Client: A phenylalanine sits in a loop at this site, among many acidic residues. How does a minibinder fit such a surface? The target is an outer membrane protein beta-barrel domain-containing protein.

Target sequence: MKKLFTITMALIAFTVSAQNVTFGAKAGLNFASMTGDEADGLDGRTAFHLGVTAEIELSDSFSIQPELLYSGQGFTADNDVTGKVDYINIPVMAKFYVGDGFSLEAGPQIGFLASAKSEAGGESIDIKDALKSTDFALNLGAGYKLDSGLNFGLRYSIGLTDVPDGDSNGFKHSVLQLSVGFNF

Starting binder: SVSEEYLRKIRFLFRILGLISKGEKKPSDISMFYVLLIKKLIKKVKSKEVLRRALKSADEYLDYYEKYGGEEYKFFIRYMKELRRFILEAIKER

Co-folded model of the target and the binder:
Amino acid sequence: MKKLFTITMALIAFTVSAQNVTFGAKAGLNFASMTGDEADGLDGRTAFHLGVTAEIELSDSFSIQPELLYSGQGFTADNDVTGKVDYINIPVMAKFYVGDGFSLEAGPQIGFLASAKSEAGGESIDIKDALKSTDFALNLGAGYKLDSGLNFGLRYSIGLTDVPDGDSNGFKHSVLQLSVGFNF
Amino acid sequence: SVSEEYLRKIRFLFRILGLISKGEKKPSDISMFYVLLIKKLIKKVKSKEVLRRALKSADEYLDYYEKYGGEEYKFFIRYMKELRRFILEAIKER
């Protein structure tokens, strides 16, 4: 009898806690480039991101939103040279709702190197062994959420990690993201 | 083999370095990024014989571009000379 009551109360508490969490999915465009002290001659790479979100409502106007994203990053250089550097990113966003579904967003991000390739002339090679496996970034952004659960986002990711493995000259990721998502 | 795979990558990256450094007026971050990538791959090659083949490839690029490349390849030549020295040091350490 007491064990059944305890299990029942635990299930009720878990169910109530889950109602403060809204799961979603999002996808969008990355306008990715690299920054550094002498980042002359770099062009951006247009790529994609795709992932899932969990929005944890802490108040009517404030949420914490961990995310899990596959993110295409890197650069393009002259003569059709492309550096494709893809990550599994885990942003943790603080979201401040400022009215009518608009939010201001900021948060740290950790990324894990998933794929790295250098390409030219239709040929590519794997360069993953020469890059750091972990990346840190700071995200700043804005969002717009409709009552239907459809949402949109604009995000700028400021890389804090020098991408080459070992000592380097400050070659870091810089990503502008446009997102569309849906909350379930 | 693993060393043969790294040699193929090093040769490919030599070609990329030539493509991106053409016409440079000063050293660039992207050229230095590729120089660092090549150095990391050279360090992973364990076979002395494979390193000698990488050295031969570097010498072939230098022979060609010092003769035919002209002013627009002066930084590529500098990078390749640096990489040649790095390969020689790697050979001695084996």

Consultant: That is the target's Phe171. The binder's second helix meets it and neighboring loops, while the first lies mainly against the target's strands. Every structure and binding effect discussed here is predicted by computation, and none is measured in a laboratory.

Client: The first step changes binder Phe12 to Leu and Lys44 to His. Phe12, in the first helix, rests on target Glu123 and Ile125; Lys44, in the second, touches target Asp129. What happens?

Consultant: It is a predicted loss, so the start remains the running best. The variant cannot be placed reliably on the target, so contacts cannot explain the result or tell the edits apart.

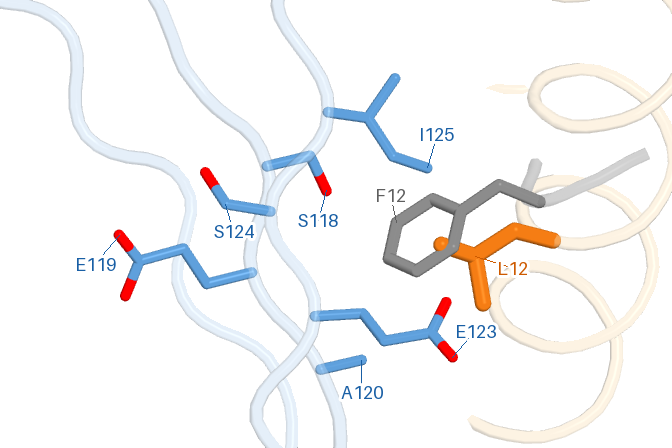
Binder Phe12 to Leu, with the old side chain gray, the new one orange, and target residues including Glu123 and Ile125 blue. Throughout, dashed lines are the polar contacts of just the one model drawn; the text follows the consensus of the predictions, so the two can differ.

Client: What about Lys40 to Trp, in the binder's second helix? The lysine touches target Ala130 and forms a salt bridge with Asp165.

Consultant: A large predicted gain makes this the running best. Trp40 lies against target Asp129, Ala130 and Asp165. Its broad ring probably covers this patch well enough to outweigh losing the salt bridge and some nearby contacts, including binder Tyr6's hydrogen bond to target Asp129.

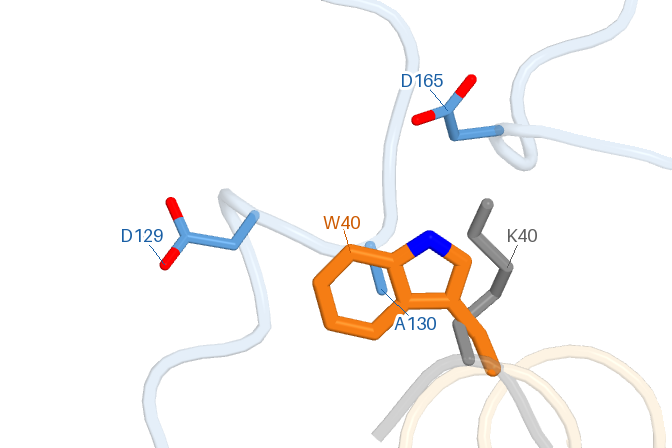
Binder Lys40 to Trp, beside target Asp129, Ala130 and Asp165.

Client: In the same helix, binder Ile30 sits against target Leu42 and Phe75. How does Ile30 to Thr fare?

Consultant: It is predicted to be harmful and is dropped. Threonine only grazes those residues, and binder Leu19 loses contact with target Val81. A hydroxyl may be poorly suited to such greasy surroundings.

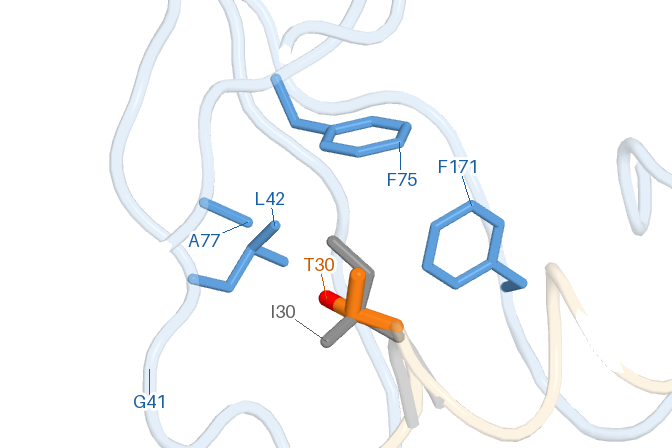
Binder Ile30 to Thr, near target Leu42, Phe75, Ala77 and Phe171.

Client: And binder Ile30 to Ala, together with Ile20 to Val? Ile20, in the first helix, touches target Val81.

Consultant: The pair is predicted to stabilize the complex, and both join Trp40 in the running best. Ala30 keeps target Leu42 but gives up Phe75, while Val20 touches target Ala77 as well as Val81. Binder Asp29 gains hydrogen bonding to the target's loop backbone, including Gly36, and binder Phe33 reaches target Met34. Smaller nonpolar side chains may let the helices settle closer, though neither edit can be credited alone.

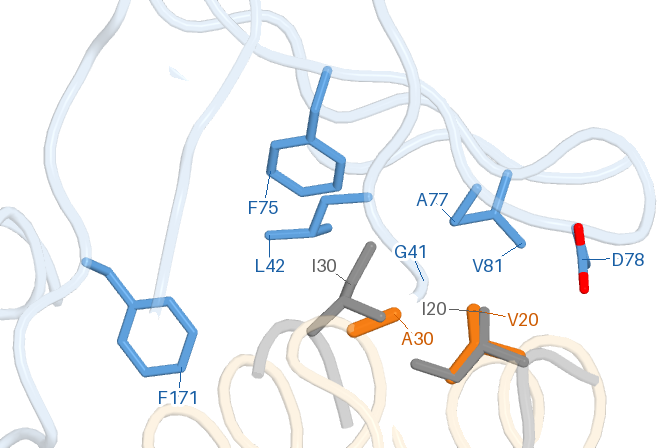
Binder Ile30 to Ala and Ile20 to Val, with target Leu42, Phe75, Ala77 and Val81.

Client: Binder Leu36, in the second helix, now touches target Ser168 and Phe171. What does Leu36 to Arg do?

Consultant: It brings a large predicted loss, so leucine stays. Arginine instead reaches target Glu38 and hydrogen bonds to its backbone, while binder Asp29 loses its bond to target Gly36. The edit seems to sacrifice nonpolar contact and disturb the neighboring loop's fit.

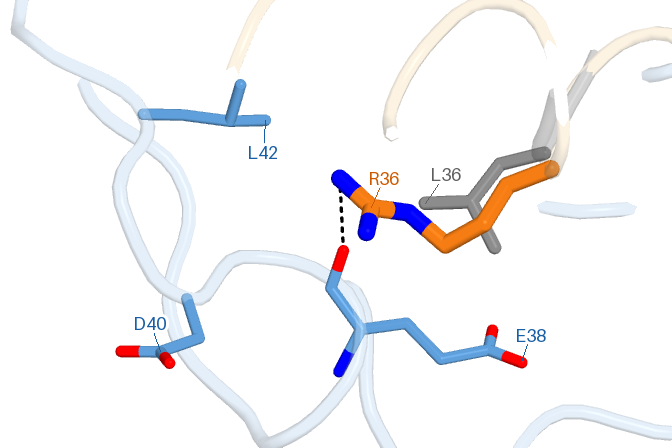
Binder Leu36 to Arg, with the old binder overlaid on the new pose, near target Glu38, Asp40 and Leu42.

Client: One helical turn away, binder Met32 also touches target Phe171. What about Met32 to Val?

Consultant: That is predicted to destabilize the complex greatly, and it is set aside. Valine makes no consistent target contact, and binder Asp29 loses target Leu42. A short, branched side chain probably cannot reach the ring as methionine does, and it is also less suited to a helix.

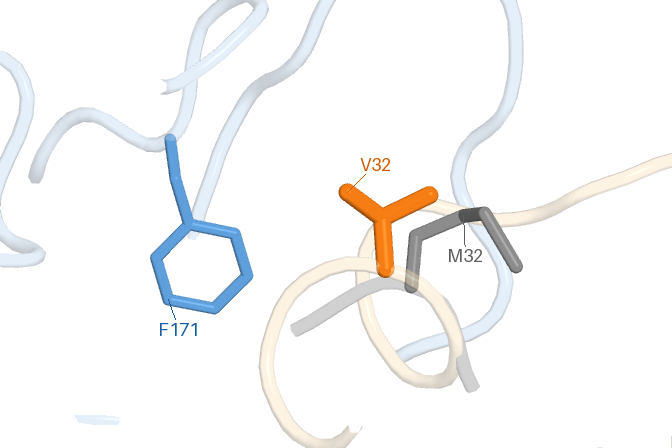
Binder Met32 to Val, with target Phe171.

Client: Binder Leu41, also in the second helix, has no regular contact with the target. Does Leu41 to Phe matter?

Consultant: It is predicted to be helpful and enters the running best. Phe41 reaches target Ile127 and Ala130, and binder Trp40 gains a hydrogen bond to target Asp165. The larger ring likely fills space that leucine leaves open and may help position its neighbor.

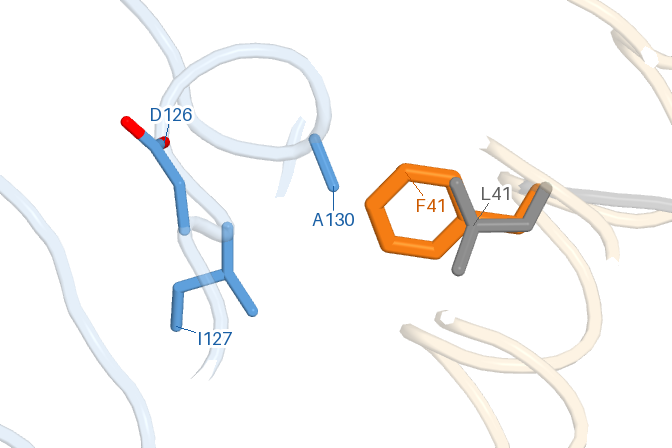
Binder Leu41 to Phe, beside target Asp126, Ile127 and Ala130.

Client: The next step pairs Lys9 to His with Arg15 to Lys in the binder's first helix. Lys9 touches target Ile125 and hydrogen bonds to the Asp126 backbone; Arg15 forms a salt bridge with target Glu123.

Consultant: Together they give a predicted loss, and neither is kept. The new residues preserve those interactions, and only binder Leu36's distant contact with target Asn169 disappears. The contacts offer no clear explanation.

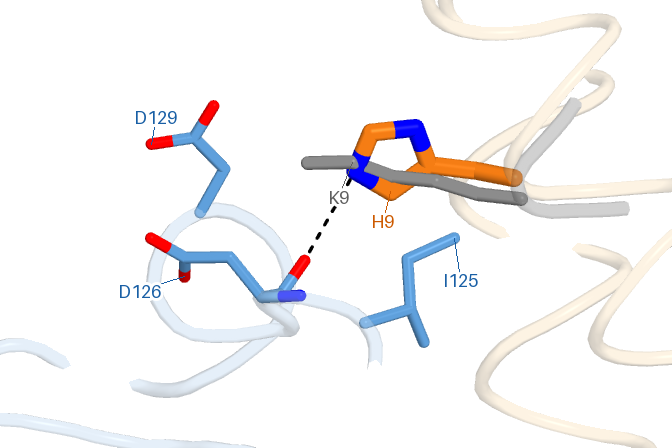
Binder Lys9 to His, near target Ile125, Asp126 and Asp129.

Client: What about binder Asp29 to Lys with Trp40 to Arg? Asp29, in the second helix, hydrogen bonds to the target's backbone at Gly36, Asp37, Glu38 and Gly41, but lies near the like charge of target Asp40. Trp40 covers target Asp129, Ala130 and Asp165.

Consultant: This step is predicted to be harmful, leaving the running best unchanged. Lys29 trades those bonds for one to target Gly170's backbone. Arg40 forms a salt bridge with target Asp165 but leaves Asp129. Complementary charge apparently cannot replace the original fit, although the cost of each edit is unknown.

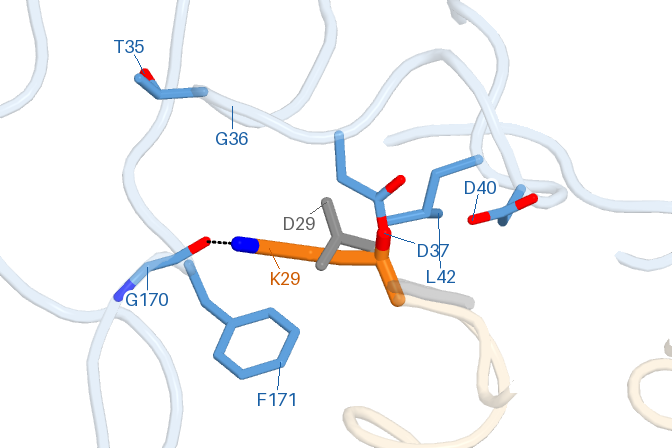
Binder Asp29 to Lys, with target Gly36, Asp37, Asp40, Gly170 and Phe171.

Client: Binder Phe33, in the second helix, nestles among target Met34, Phe75, Pro164 and Phe171. How does Phe33 to Trp compare?

Consultant: It is predicted to be harmless, with no clear benefit, so phenylalanine stays. Tryptophan adds target Leu131 and Val163 to those contacts, while binder Tyr34 loses its hydrogen bond and contact with target Ser118. The changes may cancel out.

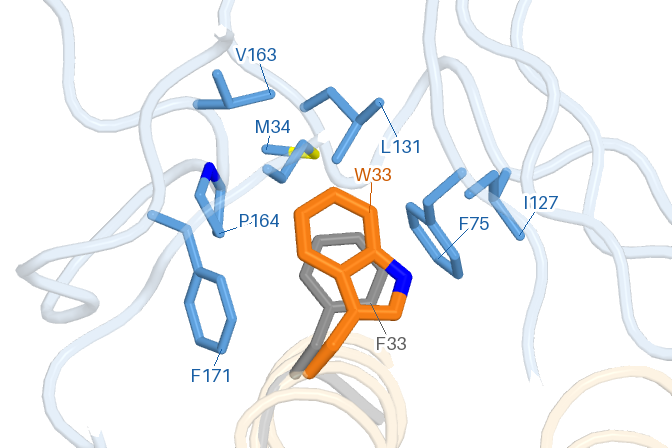
Binder Phe33 to Trp, among target Met34, Phe75, Leu131, Val163, Pro164 and Phe171.

Client: Suppose binder Asp29 to Tyr comes with Met32 to Phe. The aspartate holds the target's loop backbone, and the methionine touches target Phe171.

Consultant: The combination is predicted to destabilize the complex and is not carried forward. Both rings touch target Phe171, but Tyr29 hydrogen bonds only to target Asp37's backbone. Reduced bonding to the loop is a plausible cause, though Phe32 may contribute.

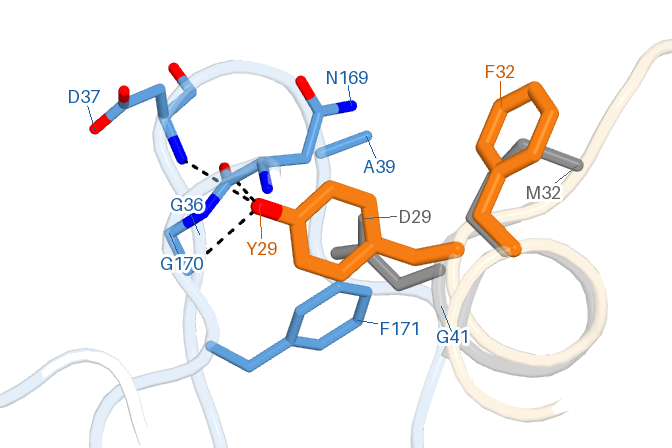
Binder Asp29 to Tyr and Met32 to Phe, near target Gly36, Asp37 and Phe171.

Client: And binder Val20 to Tyr with Ser28 to Asp? Val20 rests on target Val81, while Ser28, in a binder loop, just brushes target Glu38 and Asp40.

Consultant: The predicted loss is large, and both are dropped. Tyr20 shifts to target Leu42 and Ala77 and hydrogen bonds to the Asp40 backbone; Asp28 skims target Asp37 and Glu38. Binder Leu19 loses target Val81, and binder Asp29 loses target Gly36. Crowding by the ring, repulsion from the acidic loop, or both could be responsible.

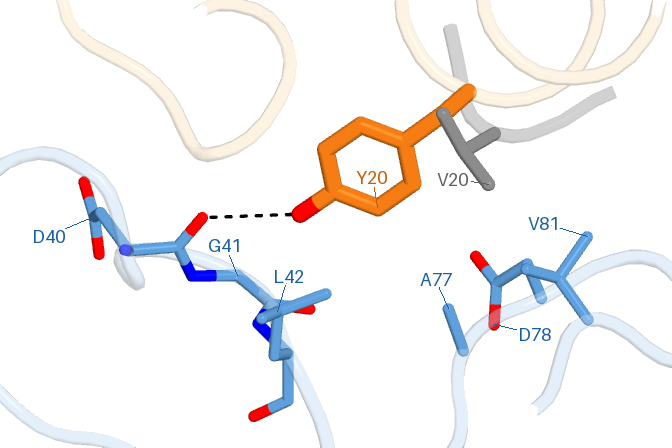
Binder Val20 to Tyr, with target Asp40, Leu42, Ala77 and Val81.

Client: Next come binder Leu19 to Glu and Trp40 to Phe. Leu19, in the first helix, touches target Asn79 and Val81, and its backbone hydrogen bonds to Asn79. Trp40 still covers its patch and bonds to target Asp165.

Consultant: They are predicted to be harmful together, so the running best stands. Glu19 keeps only the backbone bond. Phe40 touches target Asp129 and Ala130 but loses Asp165, and it has no ring NH to donate. Lost packing at either position, or the missing hydrogen bond, could explain the result.

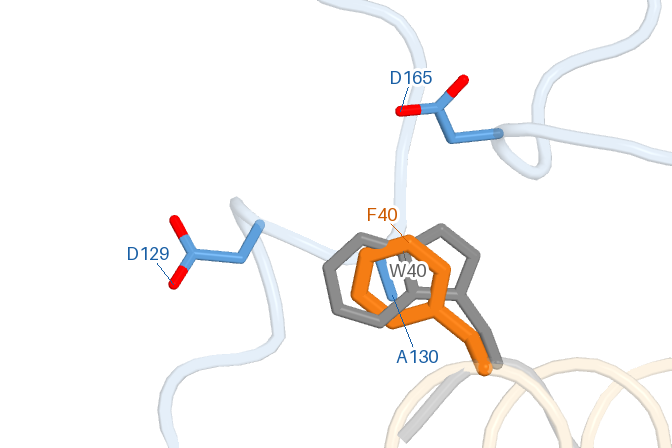
Binder Trp40 to Phe, beside target Asp129, Ala130 and Asp165.

Client: Back among target Met34, Phe75, Pro164 and Phe171, what does binder Phe33 to Leu do?

Consultant: Predicted binding is about the same, and phenylalanine is retained. Leucine keeps all those partners except Pro164. Taken with the tryptophan variant, this suggests that the position accepts hydrophobic side chains of several sizes.

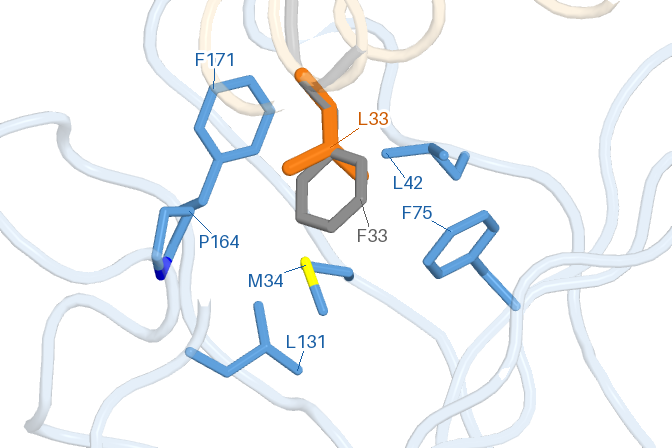
Binder Phe33 to Leu, among target Met34, Phe75, Pro164 and Phe171.

Client: Binder Leu37, in the second helix, touches target Ile127. What about Leu37 to Ile?

Consultant: The edit is predicted to be roughly neutral and is not adopted. Isoleucine touches target Ala130 instead, probably exchanging one nonpolar contact for a comparable one.

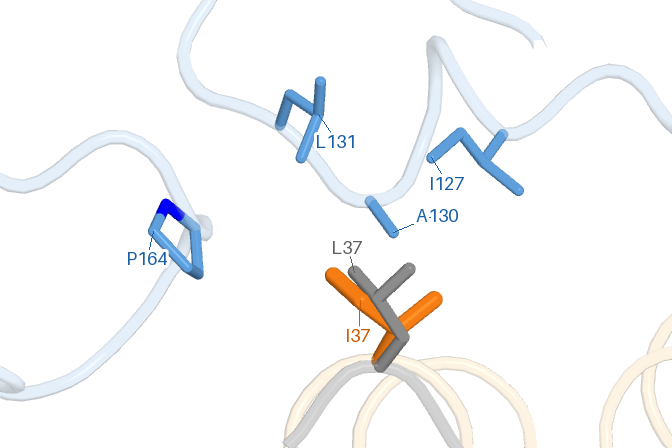
Binder Leu37 to Ile, near target Ile127, Ala130, Leu131 and Pro164.

Client: Which design ranks highest overall?

Consultant: The binder carrying Ile20 to Val, Ile30 to Ala, Lys40 to Trp and Leu41 to Phe. It shows a large predicted gain over the start, and its interface is modelled with confidence.

Final binder: SVSEEYLRKIRFLFRILGLVSKGEKKPSDASMFYVLLIKWFIKKVKSKEVLRRALKSADEYLDYYEKYGGEEYKFFIRYMKELRRFILEAIKER

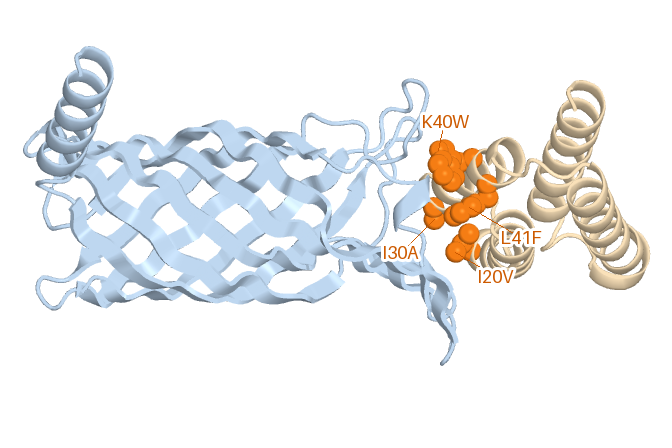
The whole final complex, with the target pale blue, the binder pale orange, and side chains that differ from the start as orange spheres.

Client: So what does this target want from a binder?

Consultant: The predictions favor large aromatics at binder positions 40 and 41: tryptophan over target Asp129, Ala130 and Asp165, and phenylalanine against target Ile127 and Ala130. They also favor keeping binder Asp29 against the loop backbone from target Gly36 to Gly41, although its replacements appear only in paired edits. Around target Phe171, they prefer nonpolar side chains with reach, as in binder Met32 and Leu36.

Binder positions 20 and 30 do well as a small, nonpolar pair, while position 33 tolerates Phe, Trp or Leu, and position 37 Leu or Ile. Along the target's strands, paired edits support keeping binder Lys9, Phe12, Arg15 and Leu19.

In the binder, the predictions argue against threonine at 30, valine at 32, and a bulky residue at 20 combined with an acid at 28. They also discourage adding positive charge simply because the site is acidic: close packing and well-placed hydrogen bonds appear to matter more.